The surface this nanobody covers on bacterial acylphosphatase runs from one face of a helix across the neighbouring strands to the start of the chain. It mixes hydrophobic side chains with polar ones and includes a positively charged lysine.

The target sequence is: MTIRVNLVIRGHVQGVFYRASACDQARKLNISGYVRNLADGSVNAVAEGKSKDIQHFINWCKIGPENANVKEVSVTSEPVTNLKTGFQIIS

The starting nanobody is: QVQLVESGGGLVQPGRSLRLSCAASGYTFVPLLMAWYRQAPGKQRELVASILIDTTIDYADSVKGRFTISRDNGKNTVYLQMNSLKPEDTAVYYCNVDDDDYWGQGTQVTVSS

Computed backbone of the complex, before any changes:
């Protein structure tokens, strides 16, 4: 089943290569979407792919790269687009 | 080691209700997607209902308004309340996590006079 999720990742997650690392993970998992920094210090990611692959991506997001300290990952669903867009860092 | 244990099936008359449960064990995380499938003799396994971690729900058209899926994330358990049961609901019912290819033994539901 293909699903699309909106993630908000909170903690010490900016300035630690979180977005670049998330992009690497998403590409390995063939996930479409994007990741960005939010003004409140959190990271936002939108991810679309097979439900098993999205679960793996979320599990990684809860840990992050070595210097990150992830406190919370909030998950909400979005309507699927069925578009293979790749995964990118955006503003 | 992950395990899926379905329970709550049985033989009931048409129009009656059953409540199915599935305990998912061996997972170190709260599953993103939990679902109920069913397989009638001679047919392919089909999706009945699914529920995401944010409680977004989807139902097969044949069960809308009669079946209700729910989950308890503290117990990694998914439920299916089946009301107004019909003979065509007769099947083995399986739960599933994240569309994984791992399946438990299922629970038999038989709706007959």
């Amino acid at each position: 089943m293909t699903i699309r999720v909106n993630l908000v990742i909170r903690g010490h997650v900016q300035g630690v290569f979180y977005r670049a690392s998330a992009c690497d993970q998403a590409r390995k998992l063939n996930i479409s979407g994007y990741v960005r920094n939010l003004a409140d210090g959190s990271v936002n990611a939108v991810a679309e792919g097979k439900s098993k692959d999205i679960q793996h991506f979320i599990n990684w997001c809860k840990i992050g790269p070595e210097n990150a300290n992830v406190k919370e990952v909030s998950v909400t669903s979005e309507p699927v687009t069925n578009l293979k867009t790749g995964f990118q860092i955006i503003s | 080691q992950v395990q899926l244990v379905e329970s709550g099936g049985g033989l009931v008359q048409p129009g009656r209700s059953l409540r199915l449960s599935c305990a998912a064990s061996g997972y170190t995380f709260v599953p993103l997607l939990m679902a109920w499938y069913r397989q009638a003799p001679g047919k392919q396994r089909e999706l009945v209902a699914s529920i995401l971690i944010d409680t977004t729900i989807d139902y097969a058209d044949s069960v809308k308004g009669r079946f209700t899926i729910s989950r308890d994330n503290g117990k990694n358990t998914v439920y299916l309340q089946m009301n107004s049961l019909k003979p065509e609901d007769t099947a083995v019912y399986y739960c599933n996590v994240d569309d994984d290819d791992y399946w438990g033994q299922g629970t038999q539901v038989t709706v007959s006079s």

Residues are numbered sequentially along each chain, without an antibody numbering scheme. The target's helix presents Ser51, Lys52, Ile54, Gln55, Ile58 and Asn59, its strands add Ile3, Val5, Val75, Thr76 and Ser77, and Met1 completes the site. The nanobody meets them with its loops CDR1, CDR2 and CDR3. All structures here are computed, so every effect on binding is a prediction rather than a measurement.

Does T28S/D98N favour or disfavour binding? It is predicted to favour binding, and becomes the working design. In CDR3, Asn98 keeps the backbone hydrogen bond to target Ser51, adds a hydrogen bond to target Gln55 and rests against target Lys52, although binder Asp99 loses its bond to Ser51. An amide can donate hydrogen bonds where a carboxylate cannot. Position 28 in CDR1 makes no lasting contact, so Asn98 is the likelier contributor, but neither mutation is tested alone.

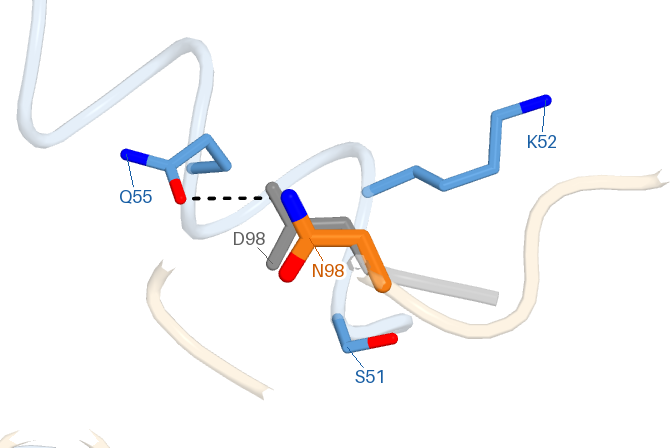
D98N beside target Ser51, Lys52 and Gln55, with the old side chain gray, the new one orange and target residues blue. Throughout, dashed lines are the polar contacts of just the one model drawn; the text goes by what most predictions agree on, which may be fewer bonds.

Should L33I be considered a gain-of-binding mutant? No, it loses a great deal of predicted binding. This CDR1 residue still touches target Met1 and Ser51 and now reaches Ile3, while binder Asn98 slips off target Lys52. Branching nearer the backbone may fit poorly, though the contacts hardly explain so large a loss.

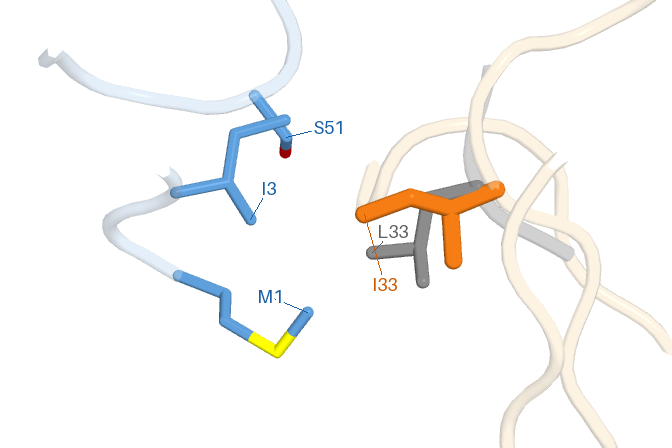
L33I with target Met1, Ile3 and Ser51.

Any binding penalty from P31T/L32T? Yes, a large predicted one, with no reliable placement for the nanobody. In CDR1, Leu32 lies against target Ile3, Ile54, Gln55 and Ile58, while Pro31 only grazes Gln55. A hydroxyl may suit that greasy patch badly, or losing proline may loosen the loop.

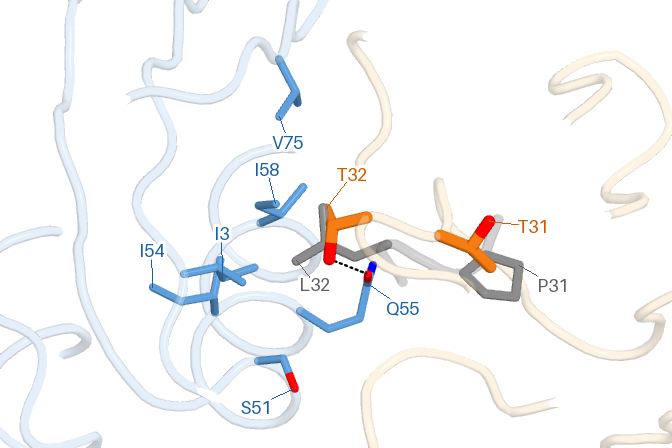
P31T/L32T with target Ile3, Ser51, Ile54, Gln55, Ile58 and Val75.

Does F29A/N98V help or hinder binding? It hinders modelled binding severely, leaving no dependable complex. Alanine removes the CDR1 ring that leans on target Gln55, and valine lacks the amide that bonds to the same residue. Either loss could be responsible.

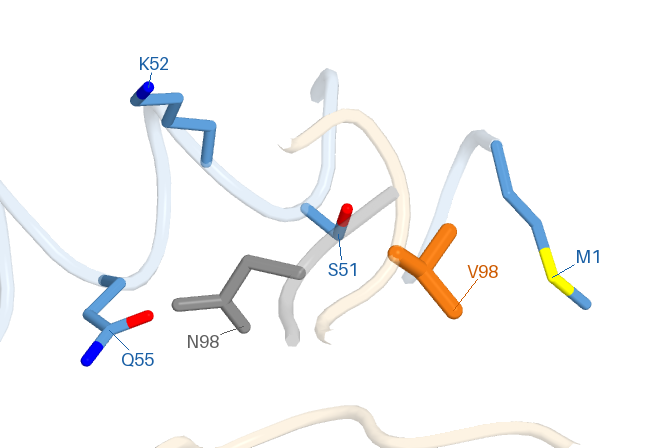
N98V with target Met1, Ser51, Lys52 and Gln55.

Does L32V count as a gain in binding? Yes, the predicted gain is large, and it joins the working design. Valine gives up target Ile54 and touches Ser51, while keeping Ile3, Ile58 and the backbone bond to Gln55. Binder Val30 gains its own backbone bond to Gln55, and binder Asp99 recovers its bond to Ser51. A shorter hydrophobic side chain may let the loops settle closer to the helix.

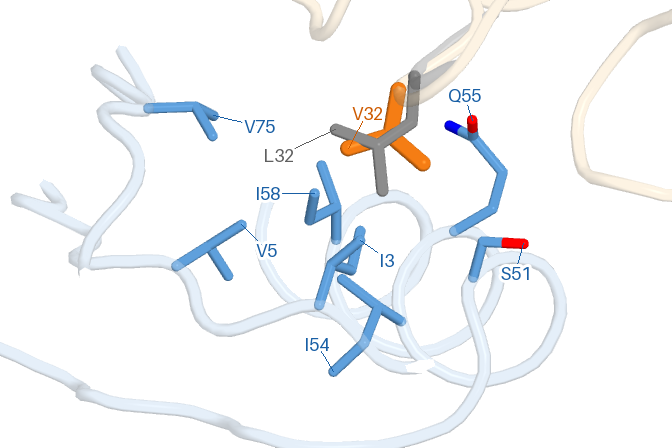
L32V with target Ile3, Val5, Ser51, Ile54, Gln55, Ile58 and Val75.

Is there a binding cost to P31L/V32S? Yes, a heavy one is predicted, and no convincing bound arrangement emerges. Serine takes away the hydrophobic surface that binder Val32 offers target Ile3 and Ile58. Once again the neighbouring proline changes too, so the effects cannot be separated.

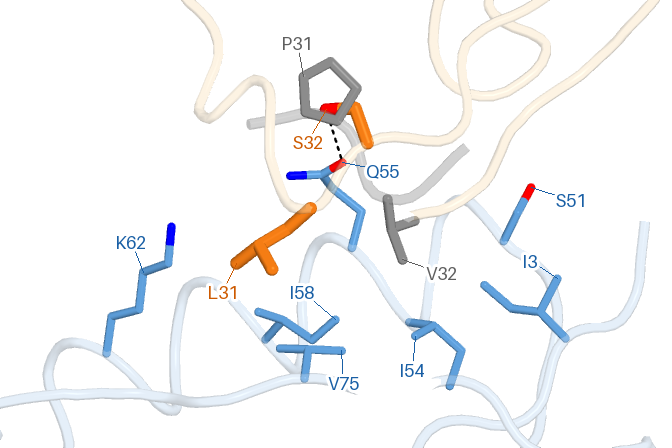
P31L/V32S with target Ile3, Ser51, Ile54, Gln55, Ile58, Lys62 and Val75.

Is I57A favourable or unfavourable for binding? It is predicted to be favourable, and is carried forward. Neither isoleucine nor alanine at this CDR2 position makes steady contact with the target, so the contacts do not explain the improvement.

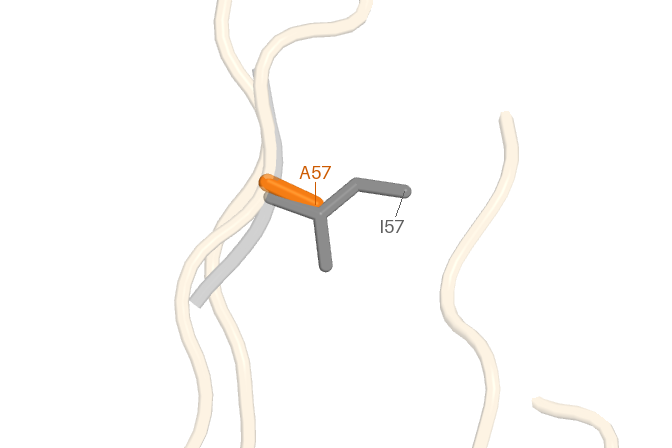
I57A, with no target residue near enough to draw.

Should D99L be called a gain-of-binding mutant? No, predicted binding falls sharply, and the nanobody's position becomes uncertain. Asp99 in CDR3 hydrogen-bonds to the backbone of target Met1 and to target Ser51. A leucine side chain can do neither, which suggests that this polar link matters.

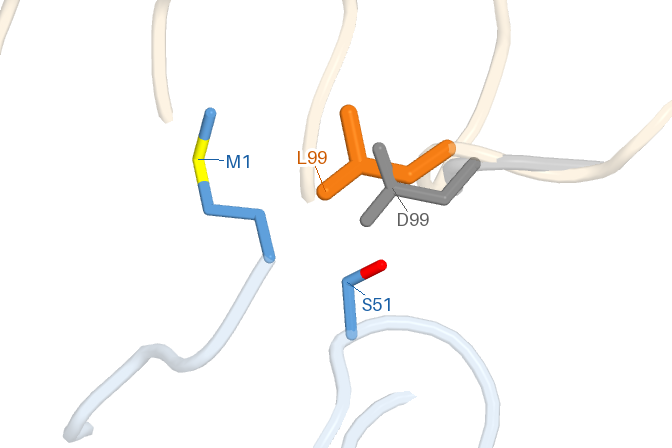
D99L laid onto the earlier design's pose, with target Met1 and Ser51.

Any penalty from L52Y/D54N? Yes, a large one in computed binding. In CDR2, Tyr52 extends the contact with target Ile3 to Val5 and Ser77. Asn54, however, keeps only target Thr76, losing aspartate's hydrogen bonds to the backbone and side chain of Ser77. Binder Asp99 also lets go of target Ser51. The amide may be a poorer acceptor here, or the bulky ring may displace the loop.

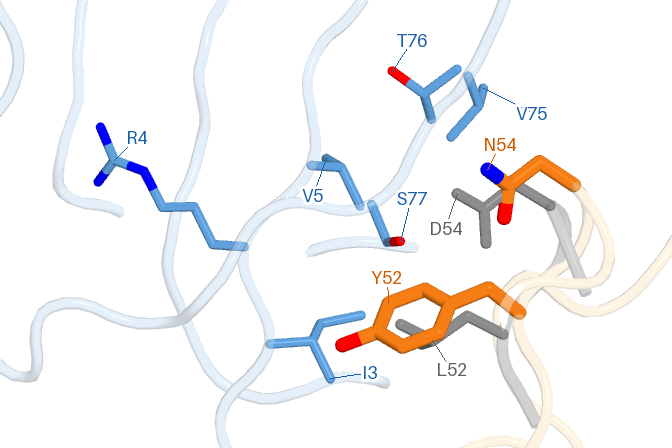
L52Y/D54N with target Ile3, Arg4, Val5, Val75, Thr76 and Ser77.

Does V30S/D99G favour or disfavour binding? It strongly disfavours predicted binding. Binder residue 30 loses its backbone bond to target Gln55, while Gly99 leaves target Met1 and merely brushes Ser51. That fits a need for Asp99, though serine may share the blame.

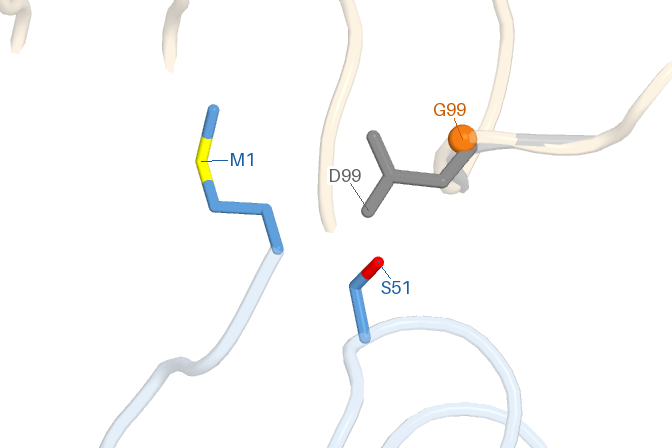
D99G with target Met1 and Ser51.

Is L33I/N98S a gain-of-binding mutant? No, it is expected to lose binding. Binder Ile33 no longer touches target Ser51, and Ser98 still bonds to target Gln55 but releases Ser51 and Lys52. Binder Val30 loses its backbone bond too. New contacts, from binder Leu47 to target Met1 and a salt bridge from binder Asp101 to target Lys52, apparently fail to compensate.

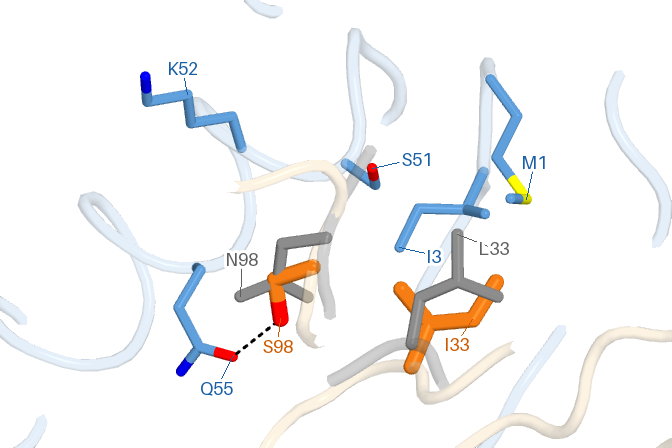
L33I/N98S with target Met1, Ile3, Ser51, Lys52 and Gln55.

Does V30T/T55S carry a binding penalty? None is predicted, and no bonus either, so the working design stands. Binder residue 30 bonds to target Gln55 through its backbone, which threonine preserves, and CDR2 residue 55 has no lasting contact before or after.

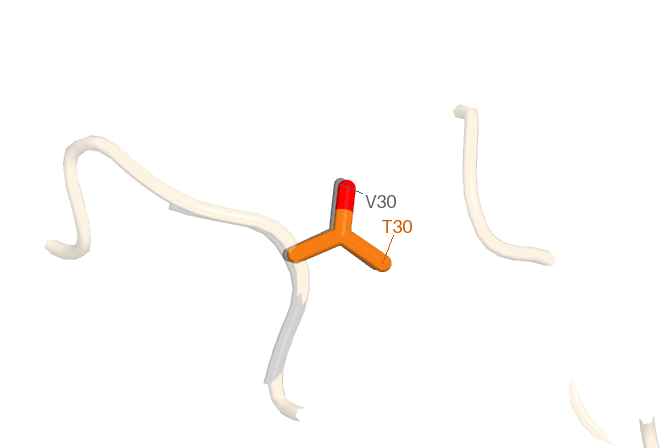
V30T, with no target residue near enough to draw.

Does F29Y/L33A work for or against binding? The prediction goes against it. Binder Tyr29 lies on target Gln55 and Asn59 as phenylalanine does, but Ala33 scarcely reaches target Met1 and Ser51. Although binder Asn98 gains contact with Ser51, binder Asp99 loses its bond there and Val30 its bond to Gln55. Lost leucine bulk is a plausible cause, untested alone.

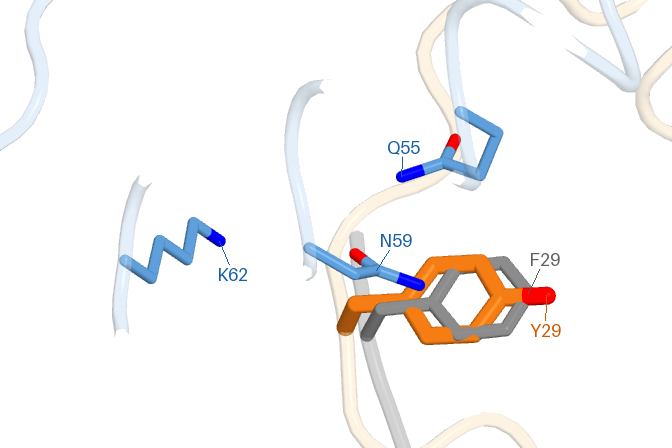
F29Y with target Gln55, Asn59 and Lys62.

Should T55S alone count as a gain? No, predicted binding is neutral, and the mutation is not kept. This CDR2 residue has no steady hold on the target, so its methyl group seems dispensable.

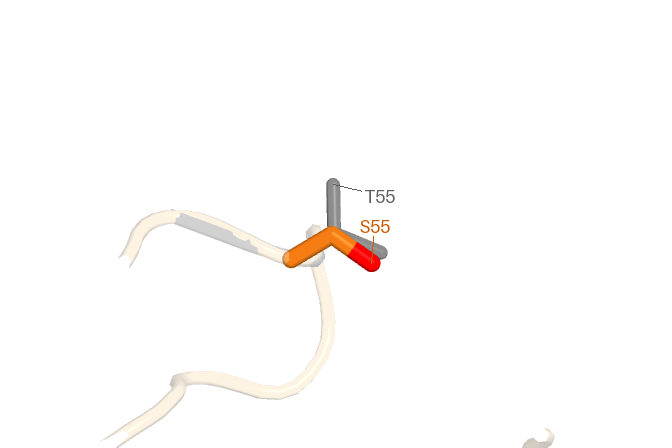
T55S, with no target residue near enough to draw.

Any binding cost from N98H? Yes, a penalty is predicted. Histidine keeps the backbone bond to target Ser51 and adds one to the backbone of Lys52, while binder Leu47 reaches target Met1. But binder residues 98 and 30 both stop hydrogen-bonding to target Gln55, which may matter more.

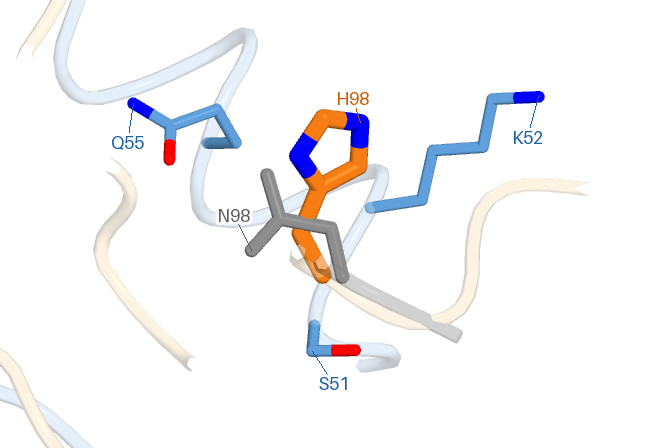
N98H with target Ser51, Lys52 and Gln55.

Does V32L/N98T strengthen or weaken binding? It weakens modelled binding greatly. Leucine regains target Ile54, but binder Val30 loses its bond to Gln55, reversing the changes seen with valine. Thr98 still bonds to target Gln55 but not Ser51, and binder Asp100 loses its salt bridge to target Lys52. Undoing L32V probably explains part of the drop.

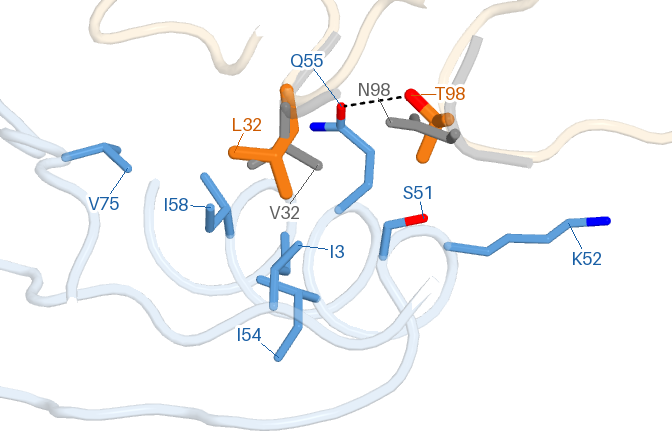
V32L/N98T with target Ile3, Ser51, Lys52, Ile54, Gln55, Ile58 and Val75.

Is T56N a gain-of-binding mutant? No, computed binding is about the same, so threonine stays. Both side chains hydrogen-bond from CDR2 to target Ser77, suggesting that either polar group will serve.

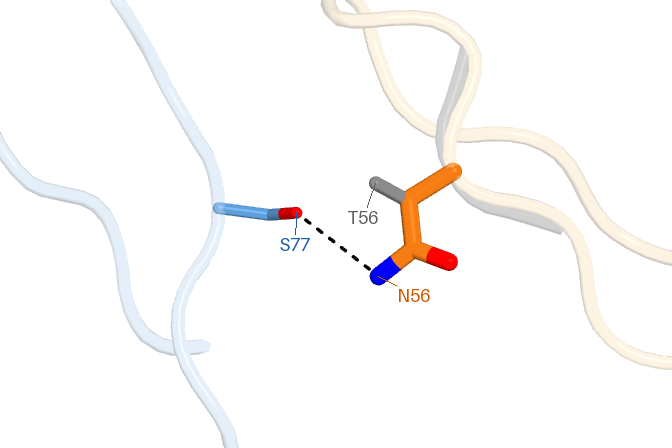
T56N with target Ser77.

Is there a penalty for F29S/P31F? Yes, predicted binding drops. Binder Ser29 loses the ring's contacts with target Gln55 and Asn59, and Phe31, like proline, only skims Gln55. Binder Tyr27 now touches target Gln55 and His56 and forms a backbone bond to Asn59, apparently without making up the difference.

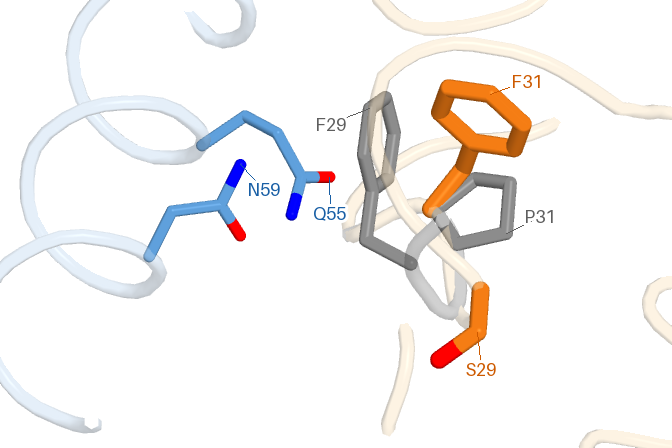
F29S/P31F with target Gln55 and Asn59.

The best design overall carries T28S/L32V/I57A/D98N. It is predicted to bind far better than the start, with a confidently modelled interface.

Its sequence is: QVQLVESGGGLVQPGRSLRLSCAASGYSFVPVLMAWYRQAPGKQRELVASILIDTTADYADSVKGRFTISRDNGKNTVYLQMNSLKPEDTAVYYCNVNDDDYWGQGTQVTVSS

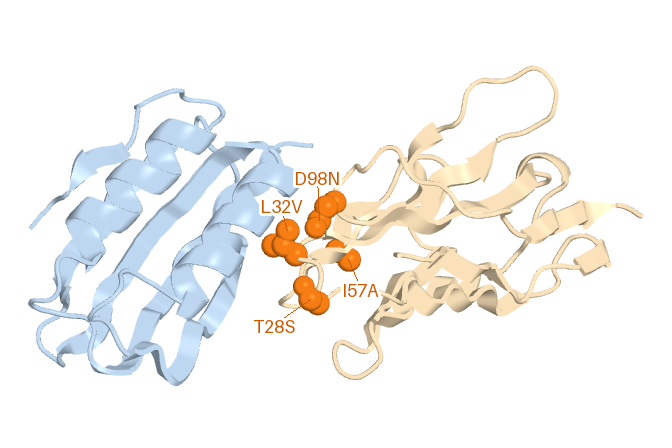
The final complex, with the target pale blue, the binder pale orange and side chains that differ from the start as orange spheres.

Against this target, the predictions favour a compact hydrophobic valine at binder position 32, facing target Ile3 and Ile58, and leucine at 33 over target Met1 and Ser51. Target Gln55 acts as a hub, met by the CDR1 backbone, an aromatic ring at 29 and asparagine at 98. Binder aspartates supply polar anchors: 99 to target Met1 and Ser51, 54 to Ser77, and 100 to Lys52, though only 99 is tested alone. Binder Leu52 and Ile53 cover target Ile3 and Val75, and position 56 accepts threonine or asparagine.

The predictions argue against leucine at binder position 32, isoleucine at 33, histidine at 98 and giving up Asp99. Paired mutations also caution against polar residues at 32, replacing Pro31, shrinking 29 or 33, and disturbing the bonds of Asp54. Extra contacts tend not to pay when they cost the existing hydrogen bonds to target Ser51, Gln55 or Ser77.